Q: The target is a FABP domain-containing protein from Cyclophyllidea, with this sequence: MEKFLGIWKVESNEDFHKFLNHFGVPSPLARLVASFGSTTEFSRIDENTYEIAISSVKGKTQAAFKLGEEFNEKCSGDTLLKSKITIDNGVMKHFQYGGNDDITTTRTINGELMTVIYNVGDLTCSRIYKRCTK

The starting nanobody, numbered sequentially along its chain, is: QVQLQESGGGLVQAGGSLRLSCAASGSNFSSYDFGWYRQAPGKQRELVAAIFSTGRAGYANSVKGRFTISRDNAANTVYLQMNSLKPEDTAVYYCNVLNFSLNTRYNNYWGQGTQVTVSS

Structure prediction before any mutation:
């Protein structure tokens, strides 16, 4: 978990608009949404409890979690998903259940870059985040 | 259930301005995202502008710098200020509720449209 702590800003994406297309968002809107920045922050609340905070064009969400334990994760509006975050061999997997489709997000770090891979059904797309000092 | 009513269209000369309004009914206006689309005769409907519940806005390249989308949550109304109008802007303009998330299917709610005609 220690390598993931801090603030990460999206630097580039590969086909992230297709992820939105999967959920029925038309391509012009999906491309517009994908053009906005996003920030992910991981922080430690206590010895075994962490927080994920995501800022995007849709606003900010945050949730507390323990590795390997299910937690409620708020999405846009008042919808709550069942989520789980695990780390195995430096690879973070973030599972989200209870929506129309299950989503698996994989995060890996190489230096100051974090590769984020989204999987839903047969679709795979990615974003690259860069560590932000502030 | 959201119902949308567009207004403010009309005939205007090139270089002129119009302000379109979209009155929304139903609950949760402040939590919705809204878009303006347009459709010219014989063409596909295209995104013109979007405004998110956060107040952030985005525009199609063809209208950047000329059009401004805004919202008034107290009045349950979305606006499109159109300046420096061109004949190419002639279309029926539609307001649309954009309700999507990474875990929810996208749902579209459309108004009836308002005609904008820009004469040369």
């Amino acid at each position: 978990m220690e390598k993931f702590l801090g603030i990460w800003k999206v630097e580039s994406n590969e086909d992230f608009h297709k992820f939105l297309n999967h959920f029925g968002v038309p391509s012009p809107l999906a491309r517009l949404v994908a053009s906005f920045g996003s920030t992910t922050e991981f922080s430690r609340i206590d010895e075994n409890t962490y927080e994920i905070a995501i800022s995007s064009v849709k606003g900010k969400t945050q949730a507390a979690f323990k590795l390997g334990e299910e937690f409620n994760e708020k999405c846009s509006g008042d919808t709550l998903l069942k989520s789980k975050i695990t780390i195995d061999n430096g690879v973070m997997k973030h599972f989200q259940y209870g929506g129309n489709d299950d989503i698996t997000t994989t995060r890996t770090i190489n230096g100051e870059l974090m590769t984020v891979i989204y999987n839903v059904g047969d679709l795979t797309c990615s974003r690259i985040y860069k560590r932000c000092t502030k | 259930q959201v119902q949308l009513q567009e207004s403010g269209g009309g005939l205007v000369q090139a270089g002129g301005s119009l302000r379109l309004s979209c009155a929304a009914s139903g609950s949760n206006f402040s939590s919705y995202d809204f878009g303006w689309y347009r459709q010219a005769p014989g063409k596909q409907r295209e995104l013109v502008a979007a405004i998110f519940s956060t107040g952030r806005a985005g525009y199609a390249n063809s209208v950047k710098g000329r059009f401004t989308i805004s919202r008034d949550n107290a009045a349950n109304t979305v606006y499109l200020q159109m300046n420096s109008l061109k004949p190419e802007d002639t279309a029926v303009y539609y307001c649309n509720v954009l309700n999507f998330s990474l875990n929810t299917r996208y749902n579209n709610y459309w108004g009836q449209g308002t005609q904008v005609t820009v004469s040369s």

A: Nothing here has been measured; all structures and outcomes come from a structure prediction model.

Q: What happens with F52I and T54A, both in CDR2?

A: The calculation strongly disfavors the pair. Originally, F52 rests against the target's V33, F36 and V57, while T54 hydrogen-bonds to the backbone of target V57 and touches K58. The candidate has no reliable pose. Losing the aromatic ring, the hydroxyl or both could be responsible.

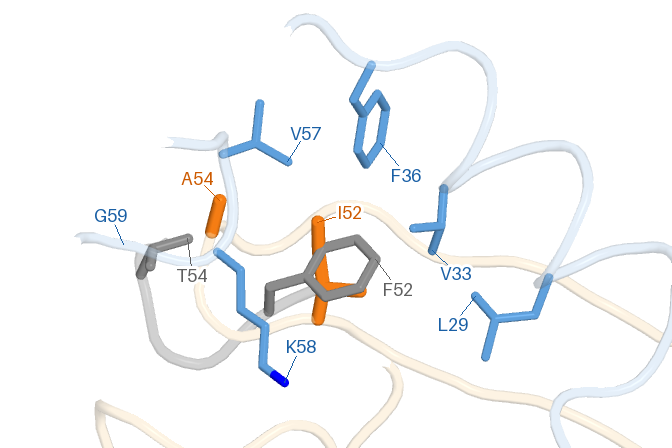
F52I and T54A near target V33, F36, V57 and K58, with old side chains gray, new ones orange and target residues blue. Only one of the repeated predictions is pictured each time, with dashes for its possible hydrogen bonds; only those that persist from model to model count as bonds in the text.

Q: How about S53D in CDR2 with T104S in CDR3?

A: Together they are predicted to be tolerated, with no real gain. S53 only grazes target K58, whereas D53 forms a salt bridge with it. The binder's D33 already pairs with that lysine, so a second acid may add little. T104 brushes target F23 and N100, and serine brushes only N100. The starting sequence remains the working design.

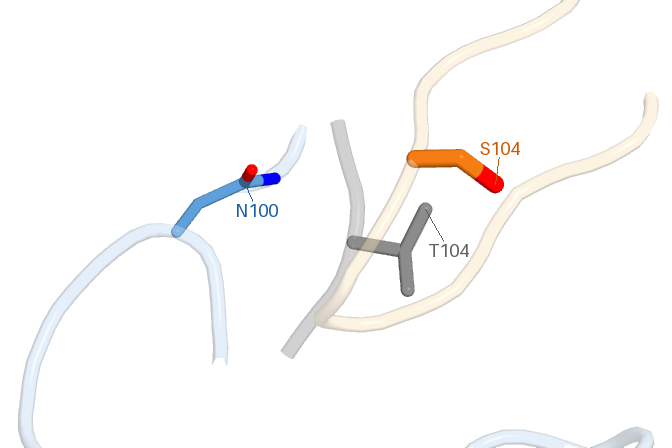
T104S beside target N100.

Q: And T104K alone?

A: By the model, it is about as likely to bind as the working design. Lysine gives up threonine's faint contacts and finds no lasting partner. The binder's D33 also loses its packing against target K58, and its R105 against target N100. Position 104 seems to contribute little at this stage, and the mutation is not kept.

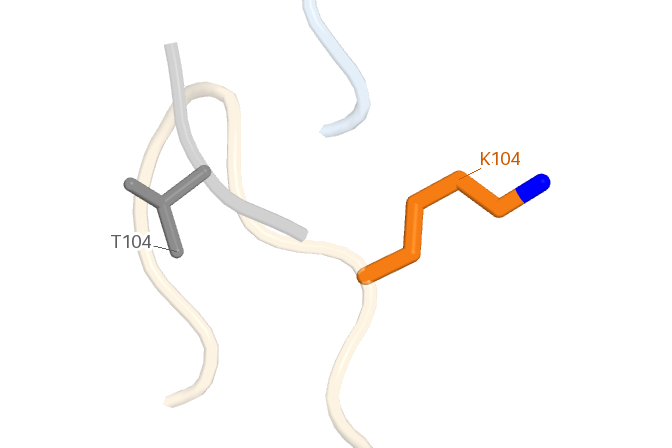
T104K in an overlay, with no target residue close enough to draw.

Q: What about F52L with Y106F in CDR3?

A: This candidate is predicted to be severely damaging. Y106 normally lies along target G24, V25, P26 and L29, with a backbone hydrogen bond to F23. Removing its hydroxyl while replacing the ring at binder position 52 leaves no dependable pose, and this result cannot apportion the blame.

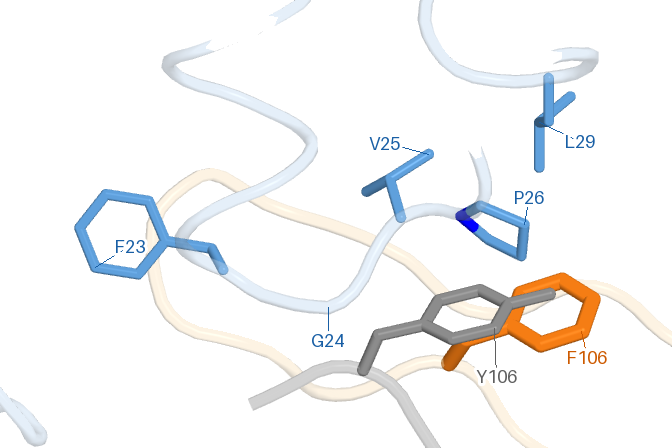
Y106F with target F23, G24, V25, P26 and L29.

Q: What do S101G and L102H do in CDR3?

A: They are strongly favored by the calculation. L102 touches target F19 and L20. Histidine retains F19, reaches target C75, Q96 and I103, and hydrogen-bonds to Q96, while its backbone bonds to target S76 and T79. Binder position 101 stays peripheral, shifting from target F23 and S76 to S76 and G77, and the binder's N103 gains contacts with target G99 and N100.

Histidine can both pack and hydrogen-bond, which plausibly suits this partly polar site, and glycine may help the loop settle. Neither is isolated, so they share the credit, and both enter the working design.

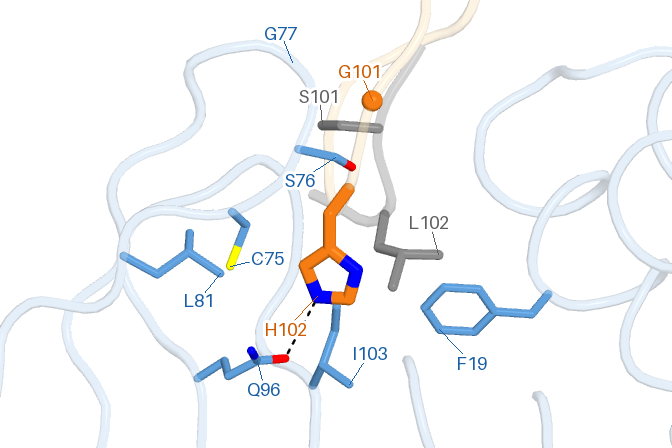
S101G and L102H among target F19, C75, S76, Q96 and I103.

Q: How does T104R fare on that background?

A: It is much less likely to bind, by the model. T104 now sits against target T79, but arginine holds no stable contact and the pose moves. The binder's H102 leaves target F19 and C75, and its F100 loses a backbone hydrogen bond to target K58. Lysine was tolerated before the loop changed, so the remodelled loop may have less room for a long, charged side chain. Threonine stays.

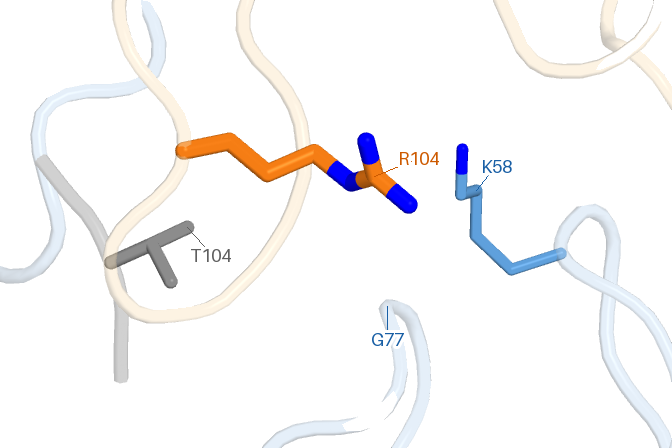
T104R in an overlay with target K58 and G77.

Q: And Y106H?

A: The calculation disfavors it. Histidine loses tyrosine's packing and its backbone bond to target F23. The nanobody shifts, bringing its N99 against target P26 but again costing H102 its contacts with F19 and C75, and F100 its bond to K58. A smaller, more polar ring probably suits the greasy surface of target V25, P26 and L29 poorly. It is not kept.

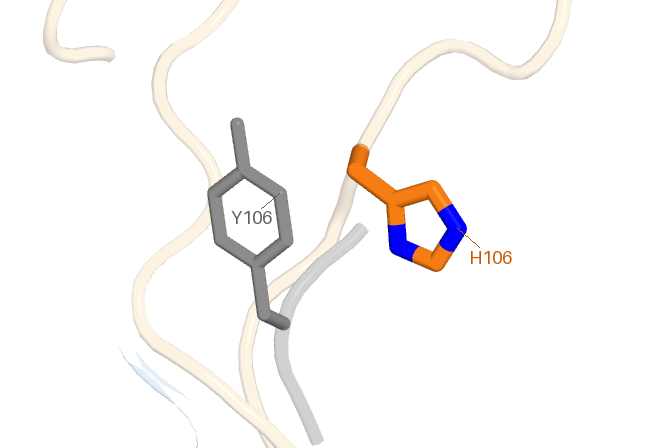
Y106H in an overlay, with no target residue close enough to draw.

Q: What does F52L do by itself?

A: It is predicted to be highly damaging, and no credible pose emerges. Leucine is hydrophobic too, so the patch of target V33, F36 and V57 appears to need phenylalanine's broad, flat ring. This mutation could also account for the earlier result with Y106F. F52 stays.

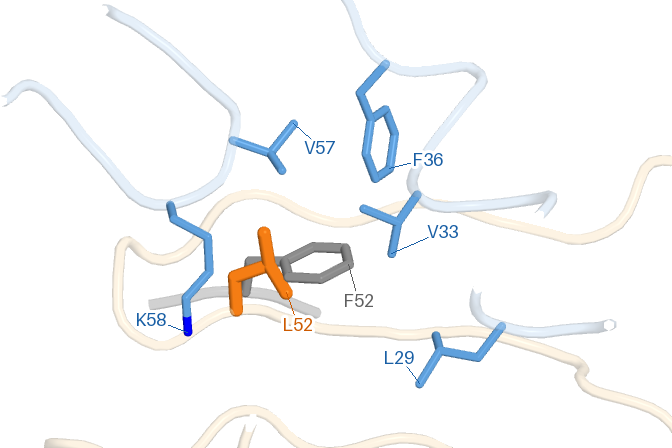
F52L facing target V33, F36 and V57.

Q: What if Y106F is paired with G58E in CDR2?

A: The calculation heavily disfavors that combination and cannot place the nanobody with confidence. The binder's G58 lies at the edge of target L32 and F36, where glutamate would add bulk and charge beside nonpolar groups. That is a plausible cause, but Y106F cannot be ruled out. Neither is adopted.

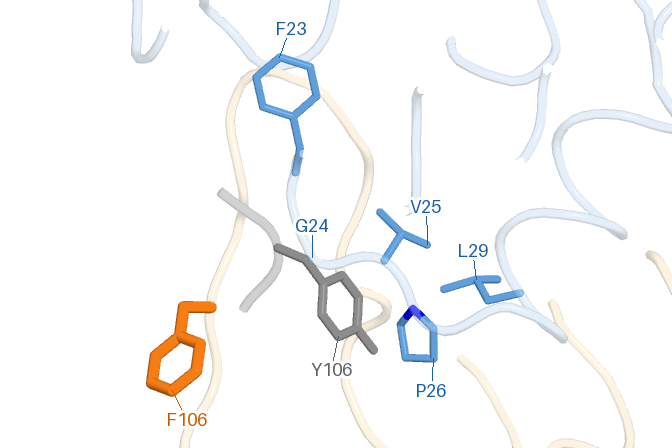
Y106F overlaid beside target F23, G24, V25, P26 and L29.

Q: What about N103G in CDR3?

A: This mutation is predicted to be advantageous. Asparagine touches target F23, L81, G99 and I103 and hydrogen-bonds with N100 and D101. Glycine keeps only the backbone-to-backbone bond with target N100. The binder's R105 gains a backbone bond to that same residue, while H102 loses its packing on target Q96. The contacts alone do not explain the gain, though glycine may let the loop turn with less strain. N103G joins the working design.

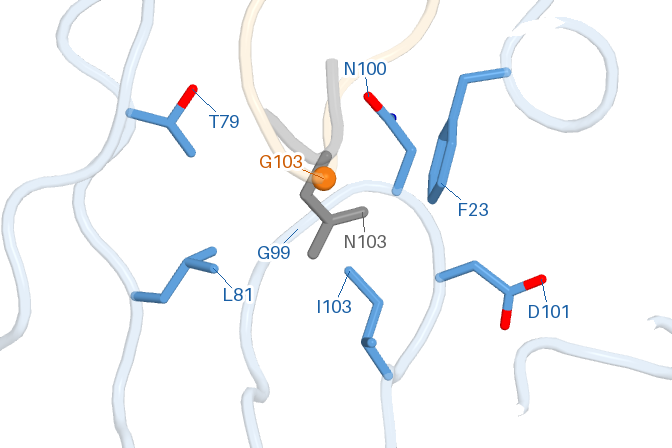
N103G near target F23, L81, G99, N100, D101 and I103.

Q: How do R56G and G58N fare in CDR2?

A: The candidate is far less likely to bind, by the model, and has no trustworthy pose. R56 lies against target F36 and V57, packing that glycine cannot supply, while asparagine adds a polar group near target L32 and F36. Either could be the cause, and both are dropped.

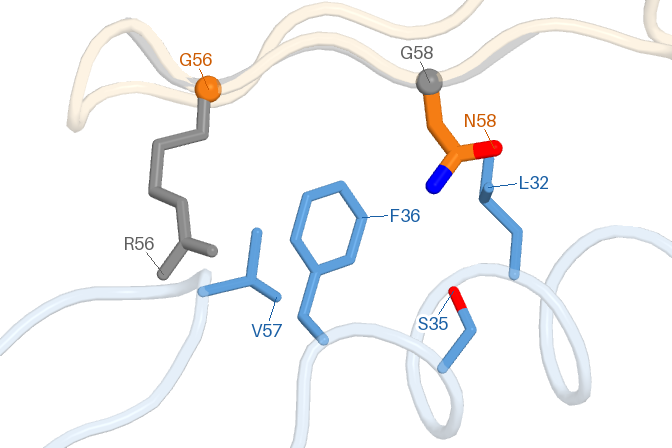
R56G and G58N overlaid near target L32, S35, F36 and V57.

Q: And Y106L?

A: Leucine is predicted to be tolerated, leaving the outlook about the same. It preserves the backbone bond to target F23 and the packing on G24 and V25, but misses P26 and L29, and the binder's F100 loses target V33. Set beside histidine, this suggests that nonpolar character matters more here than a ring or hydroxyl. The working design retains tyrosine.

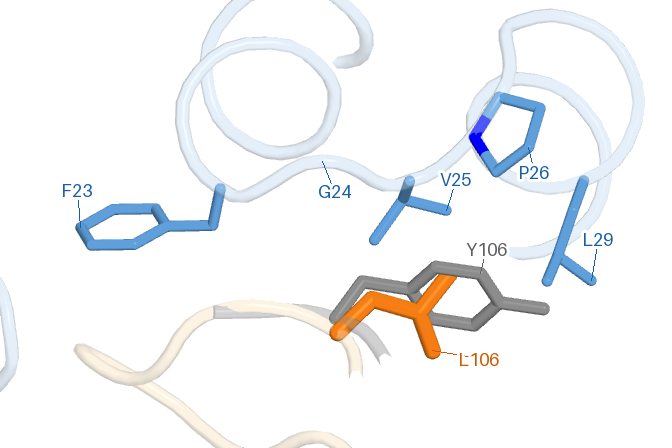
Y106L with target F23, G24, V25, P26 and L29.

Q: What does N108D in CDR3 do?

A: It is favored by the calculation. Neither asparagine nor aspartate makes lasting contact with the target, so the interface offers no explanation. An effect on loop shape or overall charge is possible. N108D is carried forward.

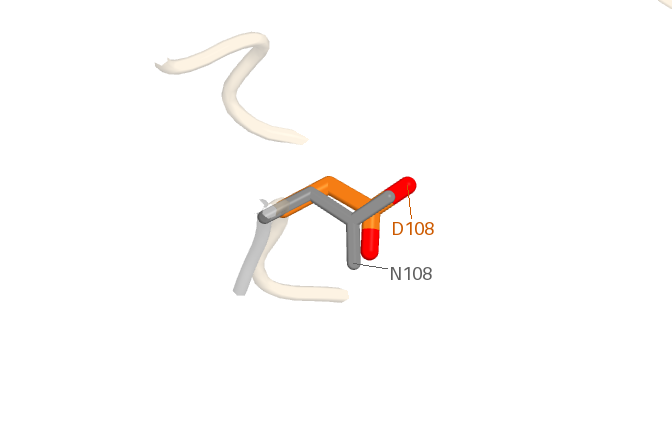
N108D, with no target residue close enough to draw.

Q: What about G58L with T104I?

A: A large loss is predicted, with no convincing pose. Leucine may crowd target L32 and F36, which glycine only skims, while isoleucine replaces the small polar side chain against target T79. Every candidate replacing the binder's G58 fares badly, but each carries a second mutation, so the case against bulk there is only suggestive. Neither is kept.

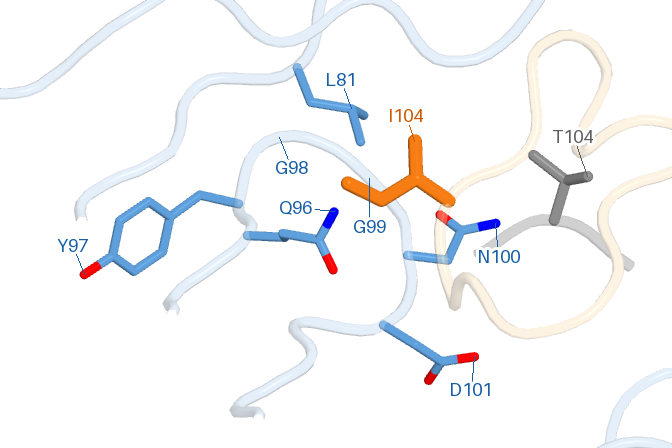
T104I near target L81, Q96, G99, N100 and D101.

Q: And F100K with Y106N in CDR3?

A: By the model, binding becomes much less likely, and the pose is unresolved. The binder's F100 nestles against target V25, V33 and K58, and Y106 covers the adjoining surface. Both replacements put polar groups against largely nonpolar residues, and the new lysine could also repel target K58. Their separate effects are unknown, and both are discarded.

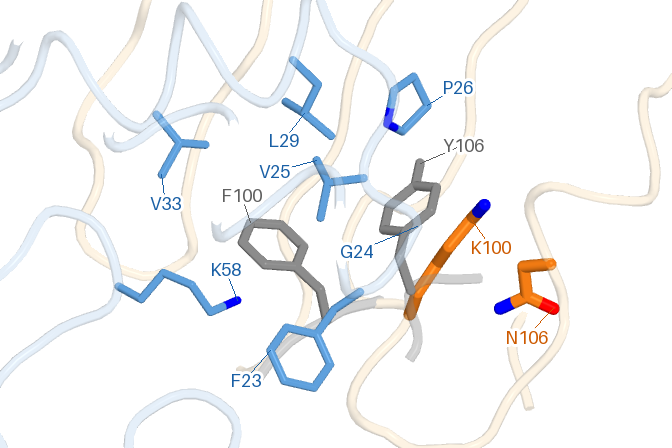
F100K and Y106N overlaid near target V25, P26, L29, V33 and K58.

Q: Which design comes out best overall?

A: The one carrying S101G, L102H, N103G and N108D. It is strongly favored over the start and has a confidently predicted interface: QVQLQESGGGLVQAGGSLRLSCAASGSNFSSYDFGWYRQAPGKQRELVAAIFSTGRAGYANSVKGRFTISRDNAANTVYLQMNSLKPEDTAVYYCNVLNFGHGTRYNDYWGQGTQVTVSS

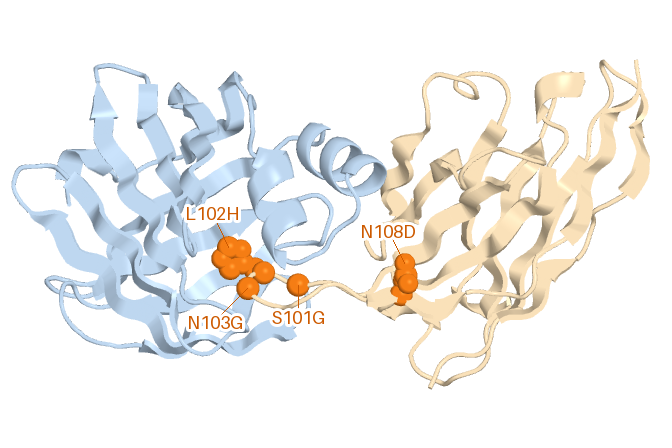
The whole final complex, with the target pale blue, the binder pale orange and the changed side chains as orange spheres.

Q: What does this target want from a binder?

A: The predictions favor nonpolar cover for its helices and nearby loops. On the binder, that means an aromatic F52 against target V33, F36 and V57, supported by R56, and a hydrophobic residue at 106, tyrosine or leucine, against target G24 and V25. Binder L47, L98 and F100 extend this surface, while D33 pairs with target K58 and T54 bonds to the backbone of target V57, although none of these five is varied alone.

In CDR3, the model prefers H102 flanked by glycines, packing against target F19 and C75 and hydrogen-bonding with S76, T79 and Q96. It also favors aspartate at binder position 108, for reasons the contacts do not show.

The predictions argue against leucine at binder position 52, histidine at 106 and arginine at 104 in the remodelled loop. Less certainly, they discourage replacing the binder's G58 or putting a charge at its position 100.